The target is methylated-DNA--protein-cysteine methyltransferase.

Target sequence: MTNFTEQVLGIIKSIPYGTVMTYGQISTYAGNPRGARQVSRILSSMSKKYGLPWHRVINSKGGISLSGEPGFIQGDLLSSEGVQVENKRINLKDYQHFLD

Starting nanobody, numbered sequentially along the chain: QVQLVESGGGLVQAGGSLRLSCAASGLTVSDYDMAWFRRAPGKEREFVAAIINLFNIPYYADSVKGRFTISRDHAKNTVSLQMNSLRPEDTAVYYCAAGLDFFTGSPAEPETYDYWGQGTRVTVSA

In silico complex, binder last:
């Protein structure tokens, strides 16, 4: 496992209940500002294995990128945490988490 | 080195059934989004089915829903496509694919998938 992957896992695990982070935000914190696609790949391969709160990761426009039923599942999980989701969009001003 | 090898293709009469298998090496099928695409003569590749790693939820093209079933076998490191009630329009070369881009891609888009098999031919006669 690479250092970048370890950092990404740690950052994703740290996203608090009822908040979100973006792919690009996570990759930047993990030391590679251009690594948003690799964050997506880590979520795809490792979320089940590591029990990641994958539903708390969204795109830079505040949107759910997952299509079909998985997209609805993500929206429902966020709503259950008190996040307002409208047309697969979240207001980042209200819900985006930032590391100290 | 990743390799995907499809098998199980052949000639079958309309209304019949066929089971395709995709053996993977260099990757673990339970860690990847796995899909089947097909290419009919004179046409572009079209999506058939996918199974998304995280959800273990199958996706199907409308043309195959209720007739085809995608599944994974972790112990054998394979992905299968059970094809029932086959029609002549199902005639195509079928390709196995694997990817990790689902969170930002679409299961129906070929660009979502990084690895592709060579294909297995299915011919459905009237």
């Amino acid at each position: 496992m690479t250092n970048f992957t370890e950092q990404v896992l740690g950052i994703i695990k740290s996203i608090p209940y009822g908040t979100v982070m973006t792919y690009g935000q996570i990759s930047t914190y993990a030391g590679n500002p251009r690594g948003a696609r690799q964050v997506s790949r880590i979520l795809s391969s490792m979320s089940k294995k590591y029990g990641l709160p994958w539903h708390r990761v969204i795109n830079s426009k505040g949107g759910i990128s997952l299509s079909g039923e998985p997209g609805f599942i993500q929206g429902d999980l966020l709503s259950s945490e008190g996040v307002q989701v409208e047309n697969k969009r979240i207001n980042l001003k209200d819900y985006q988490h930032f590391l100290d | 080195q990743v390799q995907l090898v499809e098998s199980g293709g052949g000639l079958v009469q309309a209304g019949g059934s066929l089971r395709l298998s995709c053996a993977a090496s260099g990757l673990t099928v339970s860690d990847y989004d796995m899909a089947w695409f097909r290419r009919a003569p004179g046409k572009e590749r079209e999506f058939v089915a996918a199974i998304i790693n995280l959800f273990n939820i199958p996706y199907y093209a409308d043309s195959v829903k209720g007739r085809f079933t995608i599944s994974r076998d972790h112990a054998k490191n394979t992905v299968s496509l059970q094809m029932n009630s086959l029609r002549p329009e199902d005639t195509a070369v079928y390709y196995c694919a694997a990817g990790l881009d689902f969170f930002t891609g679409s299961p129906a888009e070929p660009e979502t998938y990084d690895y592709w098999g060579q294909g297995t031919r299915v011919t459905v006669s009237a």

Every binding verdict here is computed from the interface of a predicted structure, and nothing is measured.

What does F102R, in the binder's CDR3, do to the starting design? It is expected to reduce affinity. Neither version settles into a reliable pose on the target, so contacts cannot explain why a charged arginine fares worse than a nonpolar ring. The starting design remains the parent sequence, the best so far and the one on which the next edit is made.

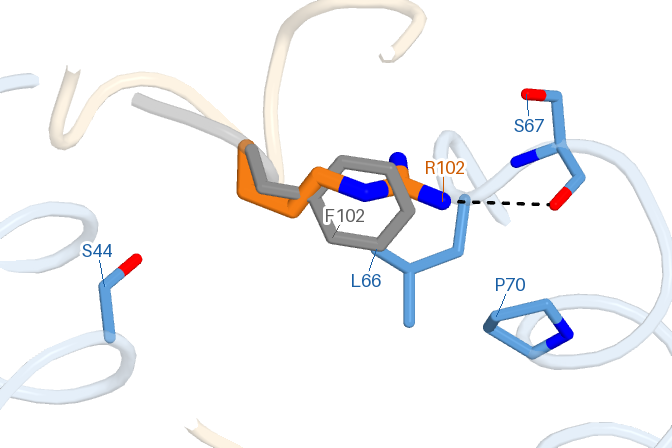
F102R near target Ser44, Leu66, Ser67 and Pro70, with the old side chain gray, the new one orange and target residues blue. Dashes in these pictures mark polar contacts in a single prediction; the text goes by what most predictions agree on, which may be fewer bonds.

What if the same side chain is removed with F102G? Predicted affinity stays about the same, and the edit is not kept. The pose is still uncertain, but the two steps suggest that, in this background, arginine's presence costs more than the ring's absence.

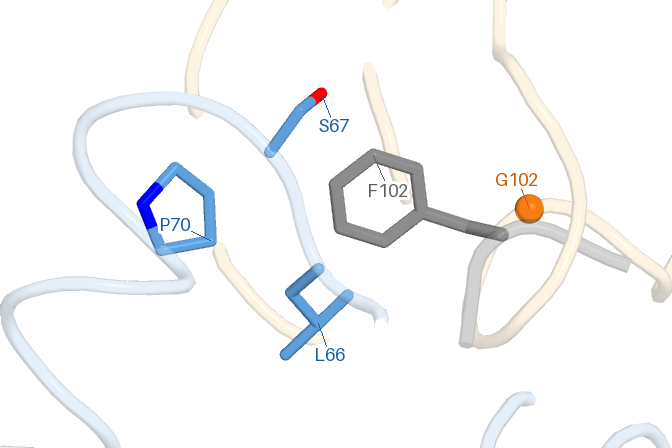
F102G beside target Leu66, Ser67 and Pro70.

How do L54Q and F55K fare together in CDR2? The pair is expected to reduce affinity. Two hydrophobic binder residues become polar, one of them charged, which may remove useful nonpolar surface. With no dependable pose before or after, that is only an inference, and neither edit can be singled out.

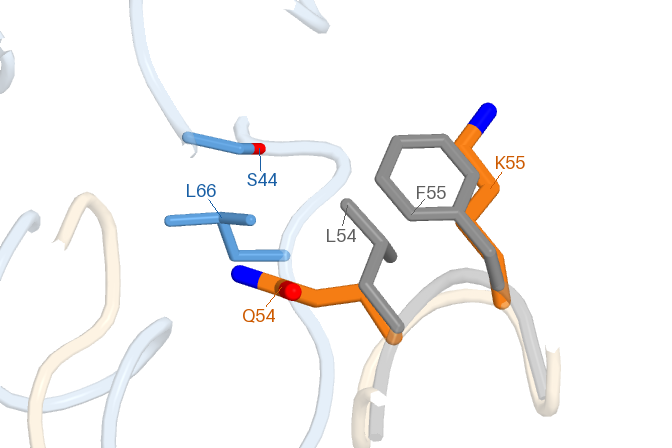
L54Q and F55K near target Ser44 and Leu66, with the old binder laid onto the new pose.

What follows from I57Y, also in CDR2? This edit is expected to enhance affinity, and it joins the parent sequence. With Ile57 the binder cannot be placed reliably, whereas with Tyr57 it takes a defined pose, the new ring resting against Glu69 and Pro70 in a target helix. Aromatic rings often stack well on proline, so the broad face of tyrosine plausibly offers a fit that branched isoleucine cannot.

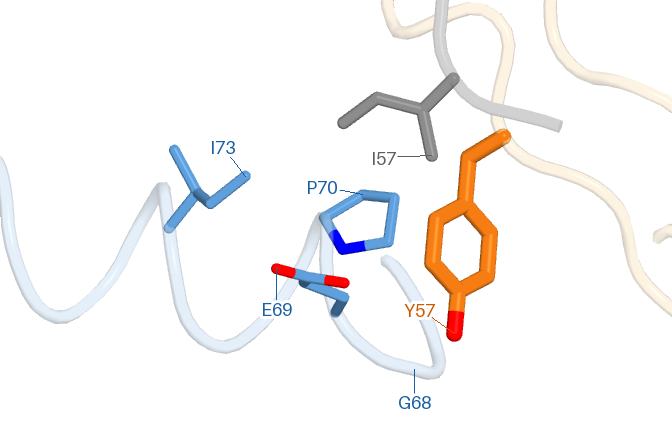
I57Y with target Gly68, Glu69, Pro70 and Ile73.

With Tyr57 in place, what does the CDR2 edit N53T do? A reduction in affinity is expected. In the parent sequence, binder Asn53 forms a hydrogen bond to the backbone of target Ser44, while the variant has no trustworthy pose. Threonine can also form hydrogen bonds, but it is shorter and branched, and its hydroxyl may not reach the same partner.

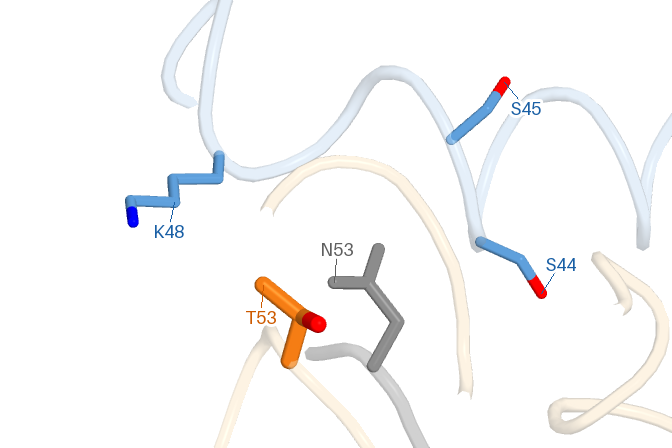
N53T near target Ser44, Ser45 and Lys48.

How does the binder respond to D101W in CDR3? The edit is expected to reduce affinity. Binder Asp101 lies against target Arg37 and makes salt bridges with both Arg37 and Arg41, which sit a turn apart on a helix. Tryptophan brings bulk and no negative charge, a likely mismatch for this basic patch, and the pose becomes uncertain.

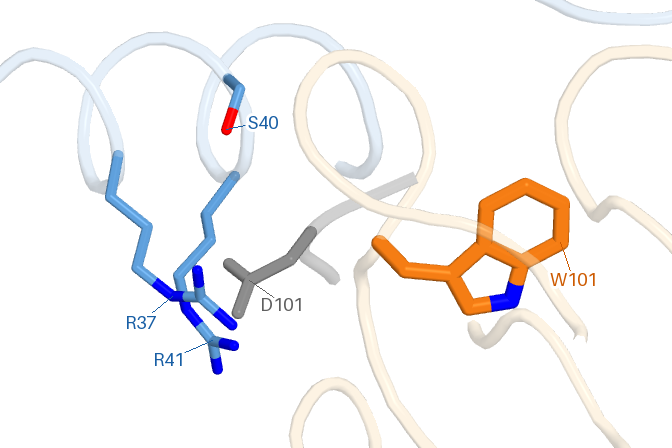
D101W with target Arg37, Ser40 and Arg41.

What happens when Y57I is combined with F103L? Affinity is expected to fall sharply. The first edit gives up the binder's ring against target Glu69 and Pro70. The second replaces CDR3's Phe103, which nestles among target Tyr23, Ser40, Leu43, Ser44, Trp54 and Leu66 while its backbone hydrogen bonds to Tyr23 and Ser40. No reliable pose remains. Isoleucine at binder position 57 already ranks below tyrosine, and the smaller leucine at 103 may add to the loss by filling its site less fully.

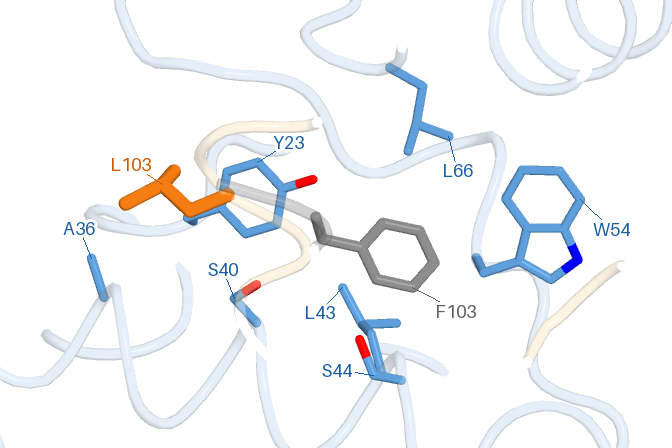
F103L among target Tyr23, Ser40, Leu43, Ser44, Trp54 and Leu66.

What about N53D, which turns a CDR2 amide into a carboxylate? It is expected to reduce affinity greatly. Binder Asn53 can donate a hydrogen bond to the backbone of target Ser44, whereas aspartate, despite its similar shape, has no side-chain donor and would face a backbone oxygen unfavorably. The variant cannot be placed with confidence, so this is an inference, but a need for a well-positioned donor also fits the threonine result.

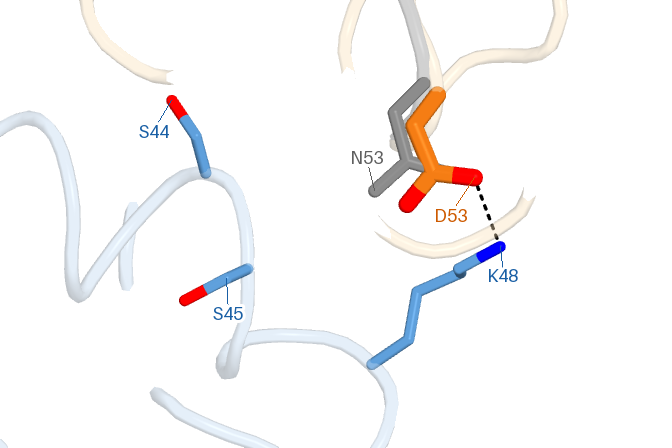
N53D beside target Ser44, Ser45 and Lys48.

Where does Y59G, in CDR2, leave the design? A large reduction in affinity is expected. Binder Tyr59 leans on Ser67 in a target loop and hydrogen bonds to both its backbone and its side chain. Glycine offers neither ring nor hydroxyl and also makes the chain more flexible. Any of these changes could explain why the pose is no longer well defined.

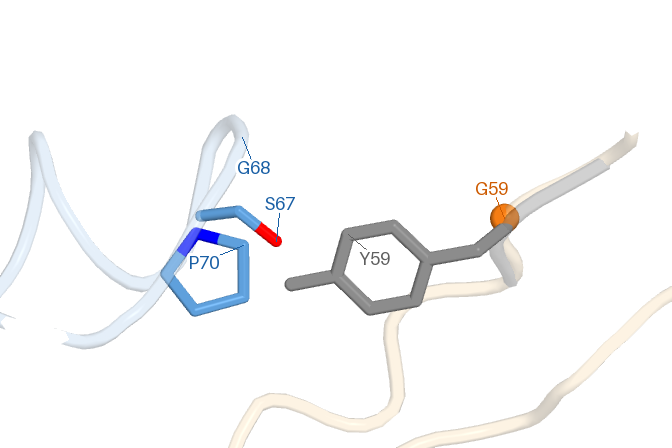
Y59G near target Ser67, Gly68 and Pro70, with the variant laid onto the earlier design's pose.

What comes of lengthening a CDR3 acid with D114E? Affinity is expected to be essentially unchanged, and the parent sequence stays as it is. Binder Asp114 forms salt bridges with target Arg37 and Arg41, while Glu114 only grazes Arg41. Those bridges therefore seem dispensable, perhaps because the negative charge is retained and binder Asp101 can serve the same arginines.

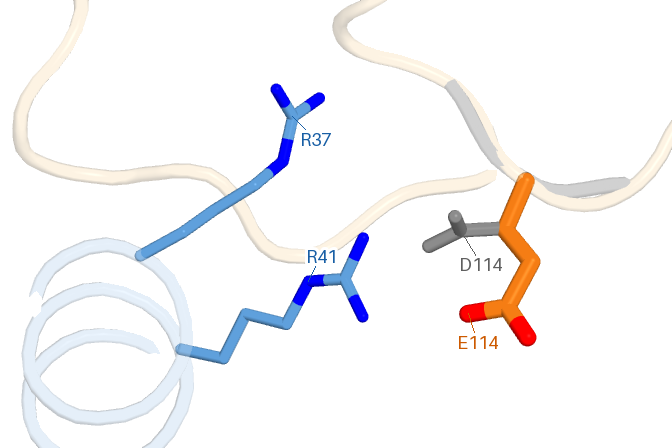
D114E with target Arg37 and Arg41.

How do Y59F and F103M compare with the parent sequence? Together they are expected to reduce affinity. Phenylalanine at binder position 59 keeps the ring but lacks the hydroxyl that bonds to target Ser67. Methionine at 103 stays hydrophobic but offers a flexible chain where a flat ring meets target Tyr23, Leu43, Trp54 and Leu66. The resulting pose is unreliable, and either edit or both could be responsible.

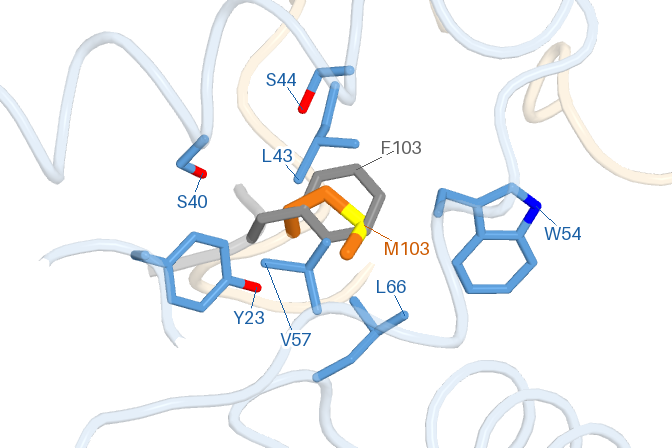
F103M among target Tyr23, Leu43, Trp54, Val57 and Leu66.

What is the effect of the adjacent CDR3 edits L100D and D101Q? This step is expected to reduce affinity. Binder Leu100 lies across target Arg41, Ser44 and Ser45, with a backbone hydrogen bond to Ser44, whereas Asp100 touches and hydrogen bonds to target Ser40. Binder Gln101 gives up the salt bridges to target Arg37 and Arg41 and meets Leu66 instead.

The interface shifts elsewhere too. Binder Tyr32 reaches target Arg41, and binder Phe102 reaches target Tyr23 and Ser40, but CDR2 loses its packing against target Ser47 and Leu66 and a hydrogen bond to Ser67. An acid one position along apparently does not substitute for the original arrangement.

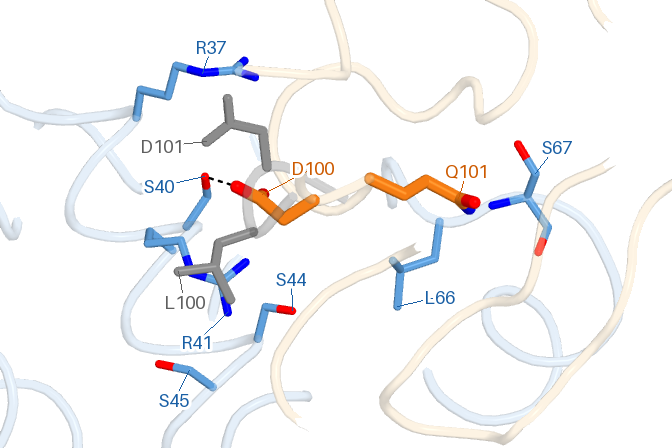
L100D and D101Q with target Arg37, Ser40, Arg41, Ser44, Ser45 and Leu66.

What do D101E and F103P do as a pair? They are expected to reduce affinity severely. Glutamate preserves the charge that binder Asp101 presents to target Arg37 and Arg41, though at a longer reach. Proline removes the aromatic ring of binder Phe103 and constrains a backbone that hydrogen bonds to target Tyr23 and Ser40. Proline looks the more disruptive change chemically, but the variant has no dependable pose and neither edit is tested alone.

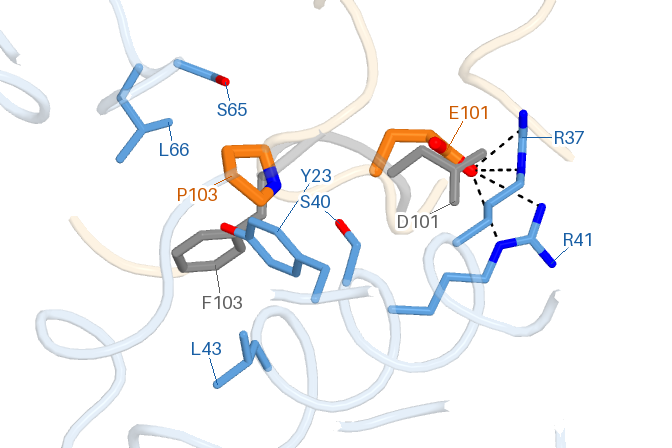
D101E and F103P near target Tyr23, Arg37, Ser40, Arg41, Leu43 and Leu66.

And if those positions receive D101Q and F103L? Here too, a steep drop in affinity is expected. Neutral glutamine cannot form salt bridges with the target's arginines, and leucine offers less surface than phenylalanine to the site around target Tyr23 and Trp54. The binder loses its defined pose, plausibly because charge pairing and packing weaken together, although the share of each edit is unknown.

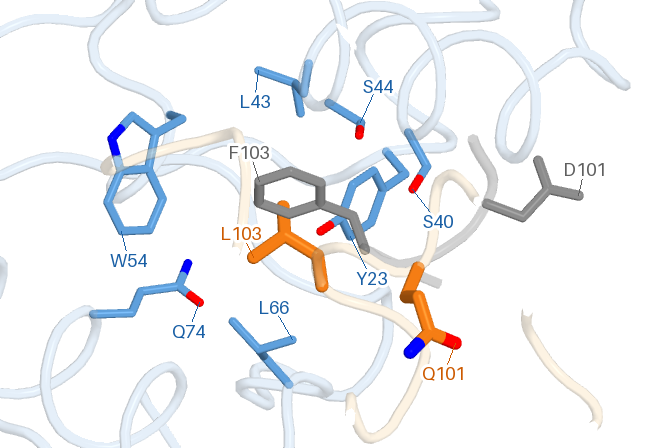
D101Q and F103L with target Tyr23, Ser40, Leu43, Ser44, Trp54 and Leu66.

How does F102H fare in CDR3? It is expected to reduce affinity. Binder Phe102 rests against target Leu66 in the parent sequence, and with histidine the placement becomes doubtful. Given the earlier loss with arginine and the neutral result with glycine, both in the starting background, this position may disfavor polar side chains more than it requires a ring.

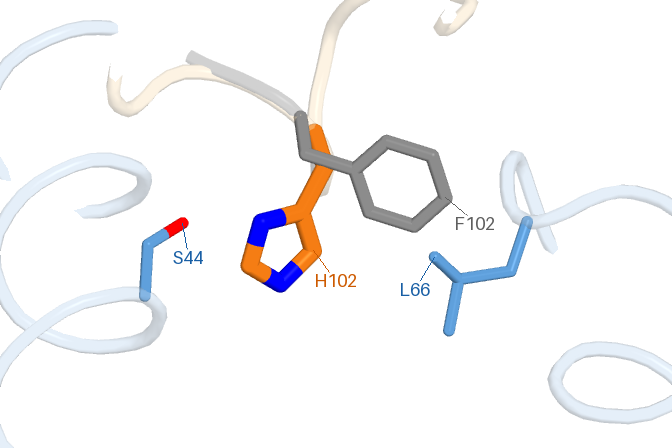
F102H beside target Ser44 and Leu66.

What does N56D do in CDR2? It is expected to enhance affinity greatly, and it is carried forward alongside Tyr57. Binder Asn56 has no consistent contact with the target, but Asp56 forms a salt bridge with target Lys48. Another appears between Asp31 in the binder's CDR1 and target Lys49.

These charge pairs seem to outweigh what is lost: binder Leu54 no longer touches target Lys48, binder Phe55 leaves target Leu66, and binder Tyr59 drops its hydrogen bond to the side chain of target Ser67. The contrast with N53D is instructive, since the same substitution there replaces an amide that already has a partner.

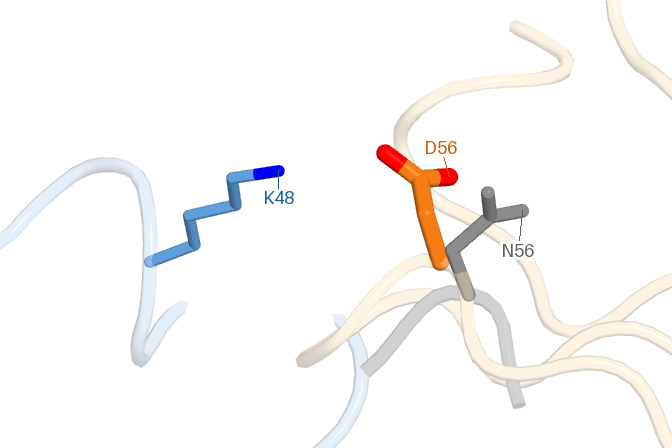
N56D with target Lys48.

What happens when L54F and T104F add rings to CDR2 and CDR3? The pair is expected to reduce affinity substantially and is not kept. Binder Leu54 touches target Trp54, while Phe54 also reaches Ser47 and Lys48, with a backbone hydrogen bond to the latter. Binder Thr104 touches target Tyr23, while Phe104 adds Ala36, Arg37 and Ser40, with a backbone hydrogen bond to Ser40. Neighboring binder residues gain packing as well.

However, the salt bridges to target Lys48 and Lys49 disappear, as does the bond from binder Asn53 to target Ser44. The added bulk, from one edit or both, probably displaces polar contacts that are worth more than the new packing.

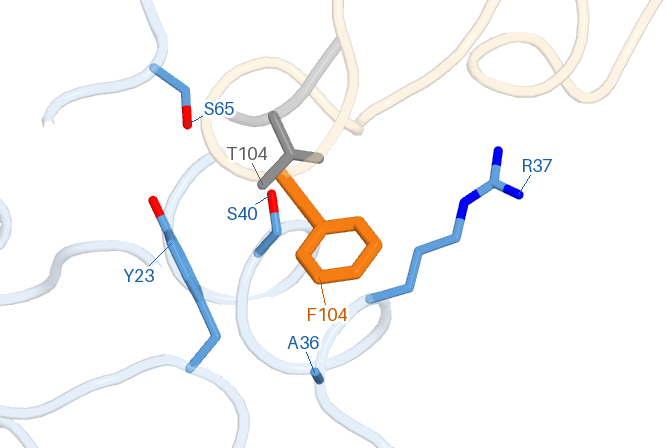
T104F with target Tyr23, Ala36, Arg37, Ser40 and Ser65.

What happens when F55L and F102L take rings out of those same loops? The pair is expected to enhance affinity, and both edits enter the parent sequence. Local contacts hardly explain the gain: binder Leu55 sits against target Trp54, Pro70 and Ile73 just as Phe55 does, and binder Leu102, like Phe102, only brushes target Ser44 and Leu66.

Nearby, binder Phe103 trades contact with target Ser44 for packing against Tyr23 and a backbone-to-backbone hydrogen bond with Leu66. Arg72 in the binder's framework also comes close to target Lys48, a potentially repulsive pairing. The smaller side chains may let CDR3 seat better, but neither edit can take the credit alone.

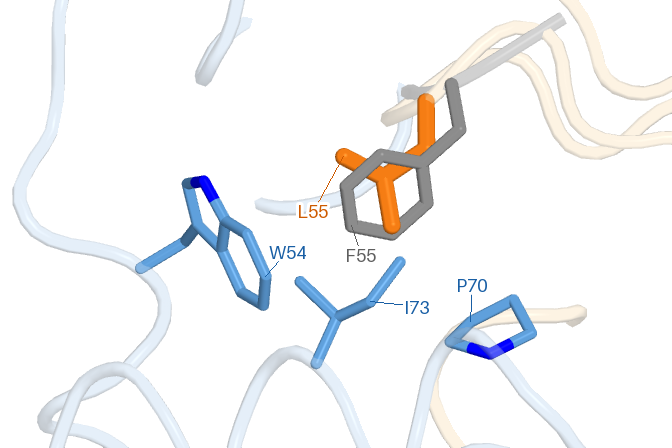
F55L against target Trp54, Pro70 and Ile73.

The best design overall carries F55L, N56D, I57Y and F102L, and its predicted affinity is far above that of the starting design.

Final sequence: QVQLVESGGGLVQAGGSLRLSCAASGLTVSDYDMAWFRRAPGKEREFVAAIINLLDYPYYADSVKGRFTISRDHAKNTVSLQMNSLRPEDTAVYYCAAGLDLFTGSPAEPETYDYWGQGTRVTVSA

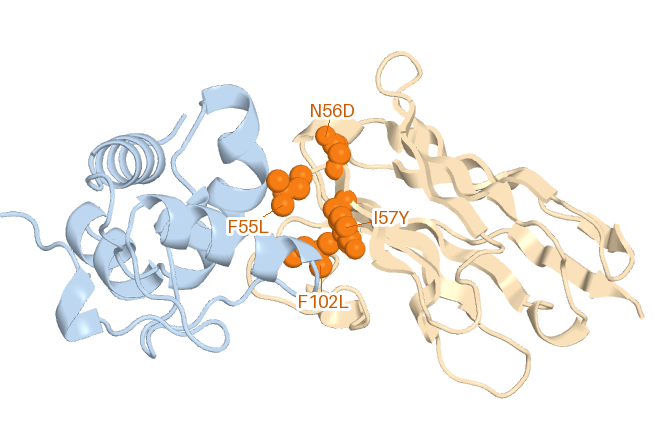
The whole final complex, with the target pale blue, the binder pale orange and the side chains that differ from the start shown as orange spheres.

The predictions favor a binder that engages this target mainly through CDR2 and CDR3, pairing acids with its basic helical residues. Binder Asp56, opposite target Lys48, gives the clearest gain, accompanied by binder Asp31 opposite Lys49. Binder Asp101 suits target Arg37 and Arg41, while position 114 accepts either acid.

For packing, the favored binder has Phe103 among target Tyr23, Leu43, Trp54 and Leu66, Tyr57 against target Glu69 and Pro70, and leucines at its own positions 54, 55, 100 and 102, although the evidence for Phe103 and the leucines comes from combined edits. It also keeps hydrogen-bonding side chains at Asn53 and Tyr59, which reach the target backbone at Ser44 and Ser67 respectively.

The predictions disfavor threonine or aspartate at binder position 53, loss of the tyrosine at 59 or the charge at 101, arginine or histidine at 102, and added bulk at 54 and 104 together. Extra contact is not expected to help when it comes at the cost of the lysine salt bridges and the hydrogen bond from binder Asn53.